# A nanobody against a Bacillaceae helix-turn-helix regulator

The starting design is a nanobody that rests its three CDR loops and part of its framework against a helix-turn-helix transcriptional regulator from Bacillaceae.

Target sequence: MKAENILGTRLKKLRGEKGFSQKEFGAIFGLTNFQISRYEKGTANPDPDLITKFADYFEVTTDYLLGRVDERDSYISIAFEDGGKEPLSEDEKEHLEEMLKNFRETKKRWLKARGLTEDDL

Starting binder: QVQLVESGGGVVQAGGSLRLSCAASGSTSNIVSMAWYRQAPGNVRRLVAAINNETGAPNYEDSVRGRFTISRDNAENTVSLQMNSLKPEDTAIYYCNVHVWDPVRRRLLESWGQGTQVTVSS

The predicted pose of the binder on its target:
């Protein structure tokens, strides 16, 4: 069992799901395949900024990459008056996705009516 | 928003050379990497070479290592691909690619050029 190299294992899995070679994945971030290989094997660690960019790229949390949680889904929390956090349920995620879709359609129509594009914002 | 303009493609005989150039314009202040990809007919787009925008360190696909050289002009945000000892299997549409960090949206944005045809006749 190799629980000690959770970051590298999860990076390799996420890269493989995208169909990237280590060279192709590294190219996105200006890294060599040697650097990516070391991160995946656990013989080197990415710095915190890079870990955050990997998480953002794969749309997972840094907690997932670092092994603090086992679920890879994007962590969305709602702040409560007492300072607590609560993750979204599956039905809440679906609702927010639909709301975002509707907002994007409305924004597109608003921009088109004014002769603007996303690039003008 | 980054616009990319490729140039330098064409027809050349095997063993010949071509130099591709790609100029990036627009919101170029946070470019992370610049790269060349190629796509032969009926195949997927594949990495050829990439360059780290901060350090200038290059990275090459094994099949082109020693024959192709990627370089950049720091002042112009221009990346070039010198292709020597060209082979018929190098025939493809070559695409310029950049990744730009958007610190506001915390996203890595990707941009592609329109592509330039390289044809190597035997």
């Amino acid at each position: 069992m190799k629980a000690e190299n959770i970051l590298g294992t999860r990076l390799k899995k996420l890269r493989g799901e995208k169909g990237f070679s280590q060279k192709e994945f590294g190219a996105i971030f200006g890294l060599t395949n040697f650097q990516i290989s070391r991160y995946e094997k656990g013989t080197a660690n990415p710095d915190p900024d890079l870990i955050t960019k990997f998480a953002d790229y794969f749309e997972v949390t840094t907690d997932y990459l670092l092994g603090r949680v086992d679920e890879r889904d994007s962590y969305i929390s709602i702040a409560f008056e007492d300072g607590g956090k609560e993750p979204l349920s599956e039905d809440e995620k679906e609702h927010l996705e639909e709301m975002l879709k509707n907002f994007r359609e409305t924004k597109k129509r608003w921009l088109k009516a004014r002769g603007l594009t996303e690039d003008d914002l | 928003q980054v616009q990319l303009v490729e140039s330098g493609g064409g027809v050349v005989q095997a063993g010949g050379s071509l130099r591709l150039s790609c100029a990036a314009s627009g919101s170029t202040s946070n470019i992370v990497s610049m790269a060349w990809y190629r796509q032969a007919p009926g195949n997927v787009r594949r990495l050829v070479a990439a360059i780290n925008n901060e350090t200038g360190a290059p990275n090459y696909e094994d099949s082109v290592r020693g024959r192709f050289t990627i370089s950049r002009d720091n002042a112009e945000n221009t990346v070039s691909l010198q292709m020597n000892s060209l082979k018929p299997e190098d025939t493809a549409i070559y695409y310029c690619n950049v990744h730009v960090w958007d610190p506001v949206r915390r996203r890595l944005l990707e941009s592609w050029g329109q592509g330039t045809q390289v044809t190597v006749s035997s």

All structures and binding effects here are computed, not measured. Numbering runs sequentially along each chain, without an antibody scheme.

The binder's Ser33 and Asn52 hydrogen-bond to backbone in the target's Ala27–Gly30 stretch. Framework residues meet target Lys23 and Glu24, while CDR3 reaches target Ile28, Phe29, Lys53 and Asp56.

## CDR2 and CDR3

Binder Asn52 lies against target Gly30 and bonds to its backbone. Is binding preserved with N52W? No, predicted binding is reduced. No reliable pose emerges, but tryptophan may be too bulky to replace a small amide there.

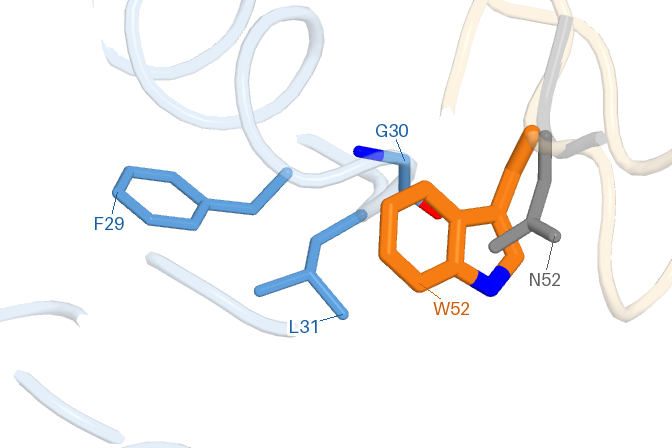
N52W overlaid on the earlier pose near target Phe29, Gly30 and Leu31, with the old side chain gray, the new orange and the target's residues blue. In every panel, a dashed line is a polar contact in that particular model; the text follows the consensus of the predictions, so the two can differ.

Does R107Y, at a CDR3 position with no stable target contact, weaken or strengthen the grip? It strengthens the predicted grip and becomes the current lead. The tyrosine finds no steady partner either, so contacts don't explain the gain.

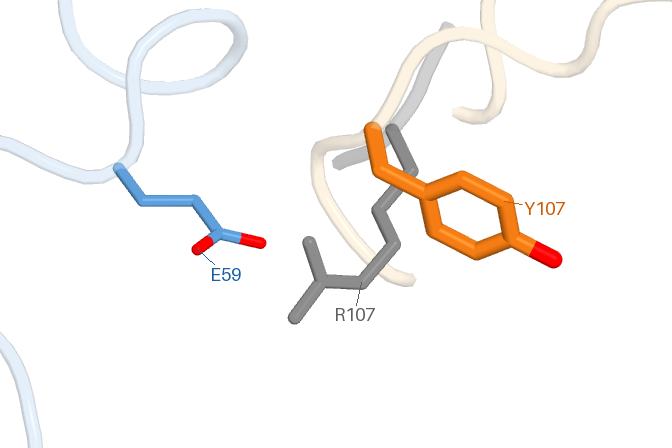
R107Y near target Glu59.

Binder Arg106 forms a salt bridge with target Asp56, and binder Leu108 touches target Phe29 and Tyr57. Is it true that R106S with L108K binds about as well as the current lead? False; predicted binding is far worse. The variant has no dependable pose. Lysine's charge may suit the aromatic patch poorly, though neither swap is tested alone.

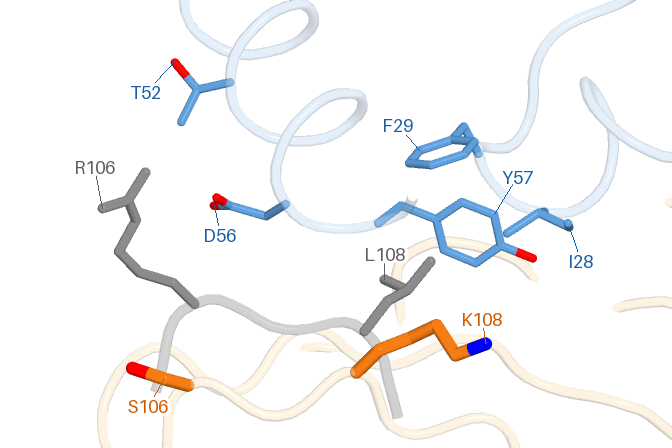
R106S and L108K overlaid on the earlier pose near target Ile28, Phe29, Thr52, Asp56 and Tyr57.

Binder Thr55 has no steady contact, while Leu108 still meets the target's two aromatic rings. Is binding preserved with T55N and L108W together? Preserved and greatly improved, in the prediction, so both enter the current lead.

Binder Asn55 bonds to the target's Gly30 backbone, and Trp108 spans target Ile28, Phe29, Asp56 and Tyr57. Framework Tyr37 and Arg46 gain contacts with target Glu24 and Gly19, respectively, while binder Ser33 trades its hydrogen bonds for packing against target Ile28 and binder Val32 leaves target Phe29. The broad indole ring plausibly covers the hydrophobic patch better, but the gain belongs to the pair.

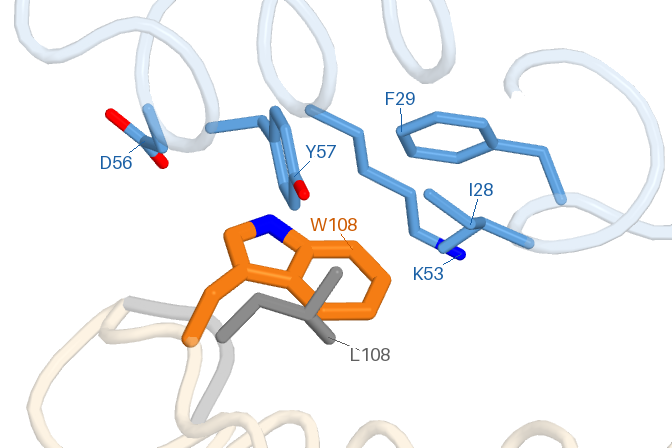
L108W, with the old binder overlaid on the new pose, near target Ile28, Phe29, Lys53, Asp56 and Tyr57.

## Around target Ile28, Gly30 and Asp56

Binder Ser33, in CDR1, now sits against target Ile28. Does S33F weaken or strengthen the grip? It greatly weakens the modelled grip. Phenylalanine touches target Ala27 and Ile28, but framework contacts with target Gly19, Lys23 and Glu24 are lost, suggesting that its bulk pushes the framework away.

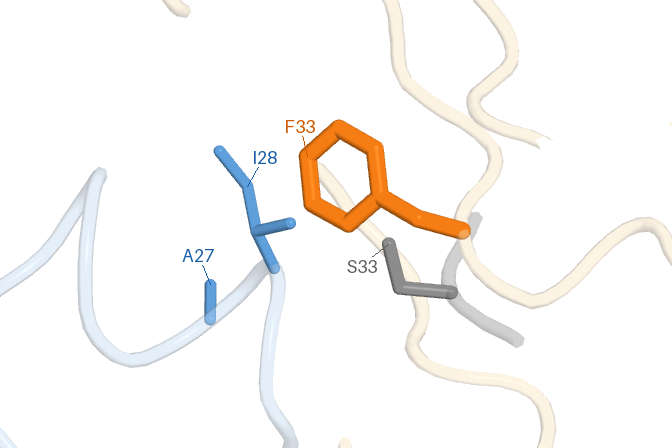
S33F near target Ala27 and Ile28.

Binder Asn55 bonds to the target's Gly30 backbone. Is it true that N55P and the current lead bind about equally? True, as predicted, and the lead keeps asparagine. Proline loses that bond, while binder Asn52 gains one to the target's Ala27 backbone, which may compensate.

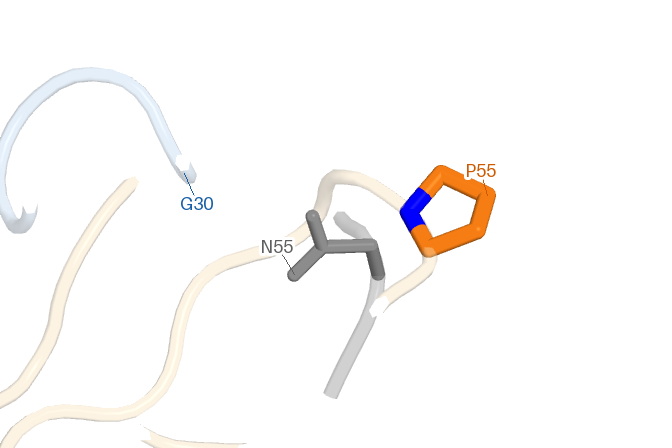
N55P near target Gly30.

Is binding preserved when R106Q removes the binder's salt bridge to target Asp56? Yes, predicted binding is essentially preserved, though the swap isn't kept. Glutamine only grazes target Pro87, and binder Tyr107 gains a bond to the target's Gly84 backbone. The salt bridge appears dispensable.

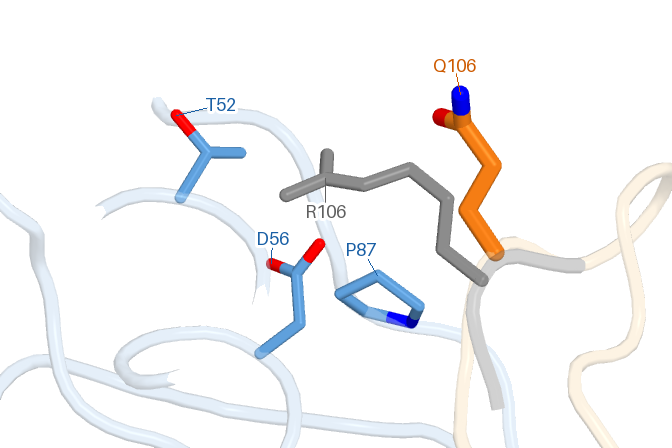
R106Q near target Thr52, Asp56 and Pro87.

Binder Ser33 touches target Ile28, and binder Tyr107 now rests on target Gly84 and Lys85. Do S33Y and Y107Q together weaken or strengthen the grip? They weaken the computed grip. Tyr33 meets target Ala27 and Ile28, and Gln107 bonds to target Glu59, but framework contacts with target Gly19 and Glu24 are lost. Crowding at position 33 is plausible, though either swap could contribute.

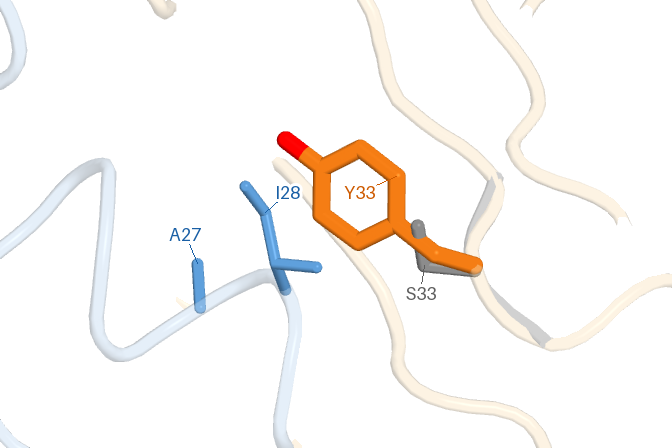
S33Y, with the old binder overlaid on the new pose, near target Ala27 and Ile28.

Binder His99, in CDR3, nestles against target Ile28 and Tyr57 and hydrogen-bonds to the latter. Is it true that H99I binds about as well as the current lead? False; it is predicted to bind far worse. No convincing pose results, perhaps because isoleucine offers neither a flat ring nor a hydrogen-bonding side chain.

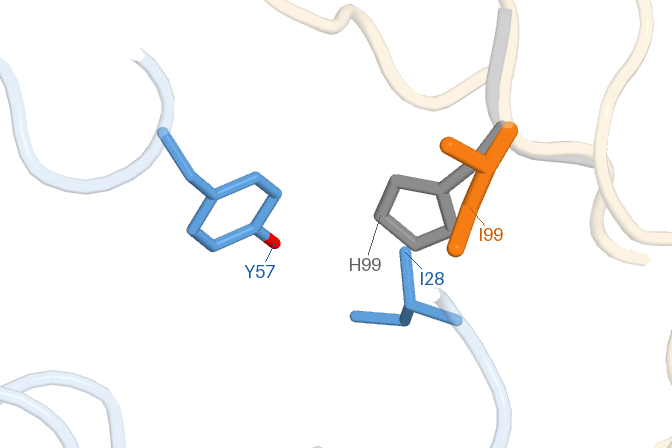
H99I overlaid on the earlier pose near target Ile28 and Tyr57.

Binder Ala50, in CDR2, just brushes target Ala27. Is binding preserved with A50R? No, predicted binding falls sharply. Arginine reaches target Ala27 and Ile28, and binder Asn59 meets target Lys23, but the binder's Ser33, Tyr37 and Arg46 each lose a contact. Alanine's small size probably lets those residues sit close to the target.

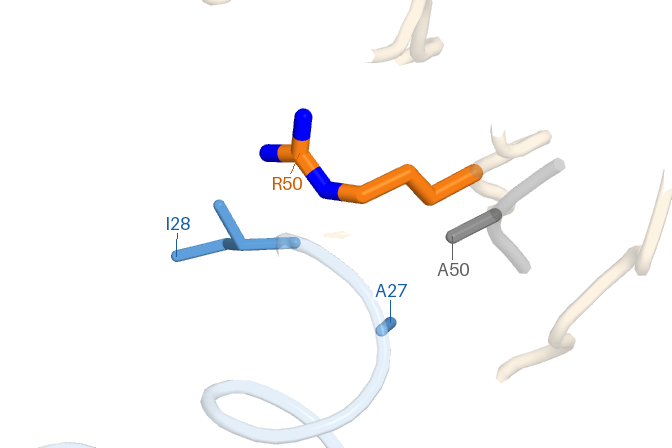
A50R near target Ala27 and Ile28.

Does S33R, replacing the binder serine beside target Ile28, weaken or strengthen the grip? It weakens the predicted grip severely. The variant cannot be placed reliably; a long, charged side chain likely fits poorly against this close, nonpolar surface.

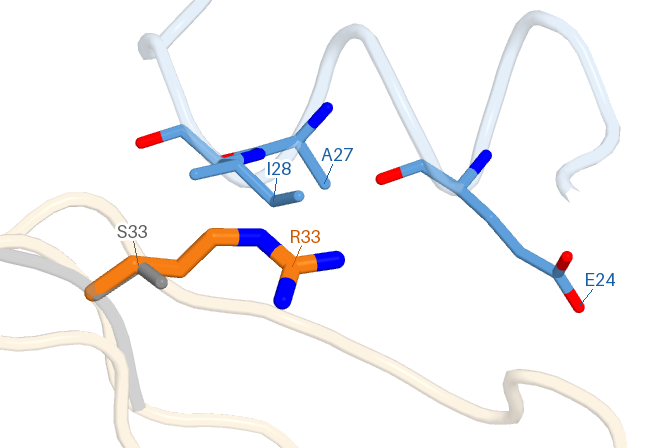
S33R overlaid on the earlier pose near target Glu24, Ala27 and Ile28.

## The flanks and center of the interface

Binder Tyr107 leans on target Gly84 and Lys85. Is it true that Y107R, restoring the starting residue, leaves binding about equal? False; predicted binding is better, and this becomes the current lead. Arginine has no steady contact, the binder's Arg106 loses its salt bridge, and Trp108 leaves target Ile28, so contacts don't explain the gain. The preference here may have changed with the arrival of T55N and L108W.

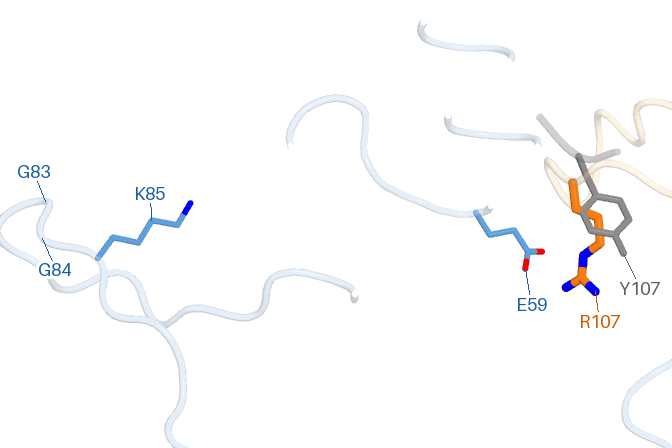
Y107R near target Glu59, Gly83, Gly84 and Lys85.

Binder Ser33 still touches target Ile28. Is binding preserved with S33L? No, modelled binding is much reduced. Leucine contacts target Ala27 and Ile28, and the binder's Tyr37, Asn52 and Trp108 gain contacts. Yet framework Arg46 and Leu47 lose polar links to the target's Gly19 and Glu24 region, again suggesting that bulk disturbs the fit.

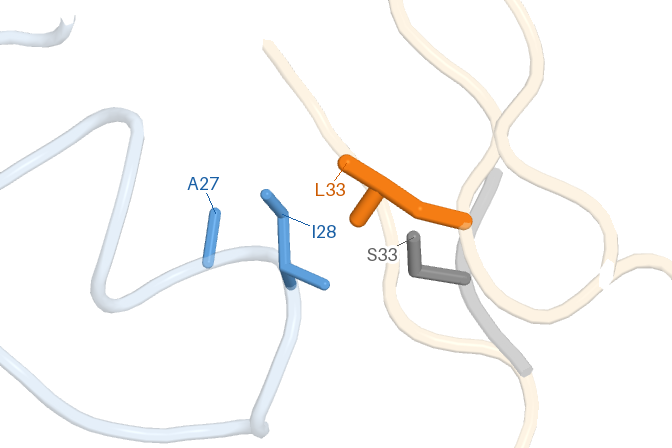
S33L near target Ala27 and Ile28.

Binder Ala57, in CDR2, scarcely reaches target Gly30. Does A57Y weaken or strengthen the grip? Neither; the predicted grip is essentially unchanged, and the lead keeps alanine. The tyrosine rests on target Thr32, and binder Asn59 bonds to the target's Leu31 backbone. This edge seems to accept a ring without rewarding it.

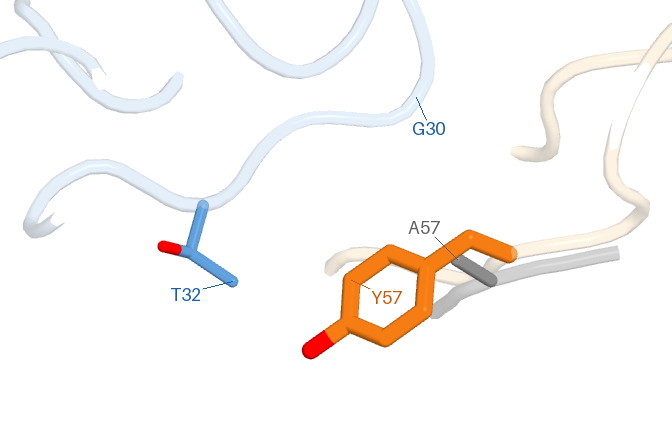
A57Y near target Gly30 and Thr32.

Is it true that S33W, replacing the binder serine against target Ile28, binds about as well as the current lead? False; computed binding is far worse. No trustworthy pose appears, probably because there is too little room for the indole.

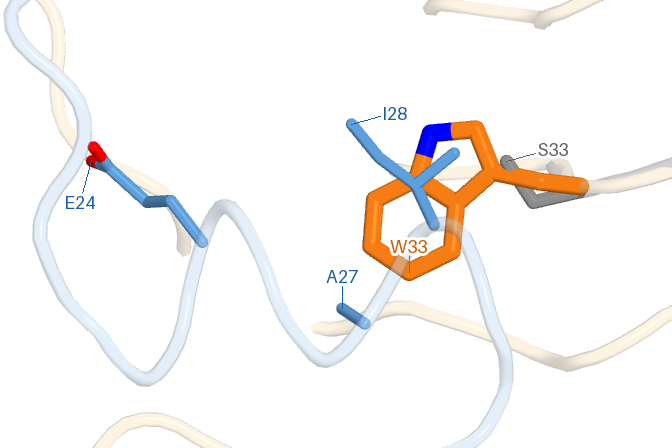
S33W overlaid on the earlier pose near target Glu24, Ala27 and Ile28.

## The whole interface

The best design from these rounds differs from the start only by T55N and L108W. It is predicted to bind far better, with a confidently modelled interface.

Final binder: QVQLVESGGGVVQAGGSLRLSCAASGSTSNIVSMAWYRQAPGNVRRLVAAINNENGAPNYEDSVRGRFTISRDNAENTVSLQMNSLKPEDTAIYYCNVHVWDPVRRRWLESWGQGTQVTVSS

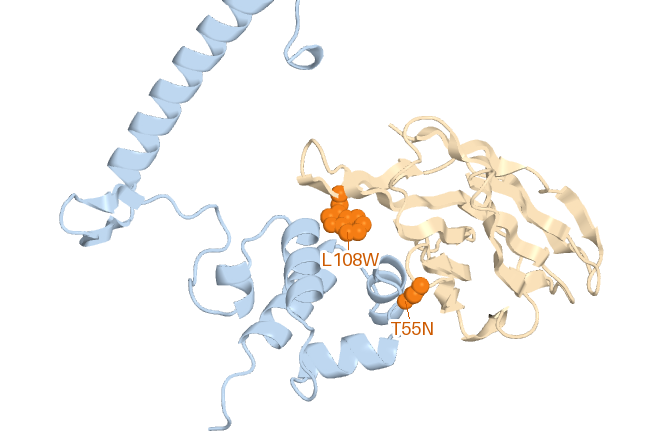
The final complex, with the target pale blue, the binder pale orange and the side chains changed by T55N and L108W as orange spheres.

What does this target want from a binder? The predictions favor rings against its Ile28, Phe29 and Tyr57 patch: a hydrogen-bonding histidine at binder position 99 and tryptophan at 108, whose benefit is seen only alongside a swap at 55. They also favor the binder's compact, polar Asn52 beside target Gly30. Framework Tyr37, Arg46, Leu47, Tyr60 and Asp62 complete the modelled grip around target Gly19, Lys23 and Glu24, though none is varied.

Binder positions 55, 57 and 106 each tolerate a swap, and the preference at 107 appears to depend on context. Above all, the predictions favor keeping binder Ser33 and Ala50 small. Avoid bulk facing target Ala27 and Ile28, where added local contact repeatedly comes with lost framework contacts and weaker predicted binding.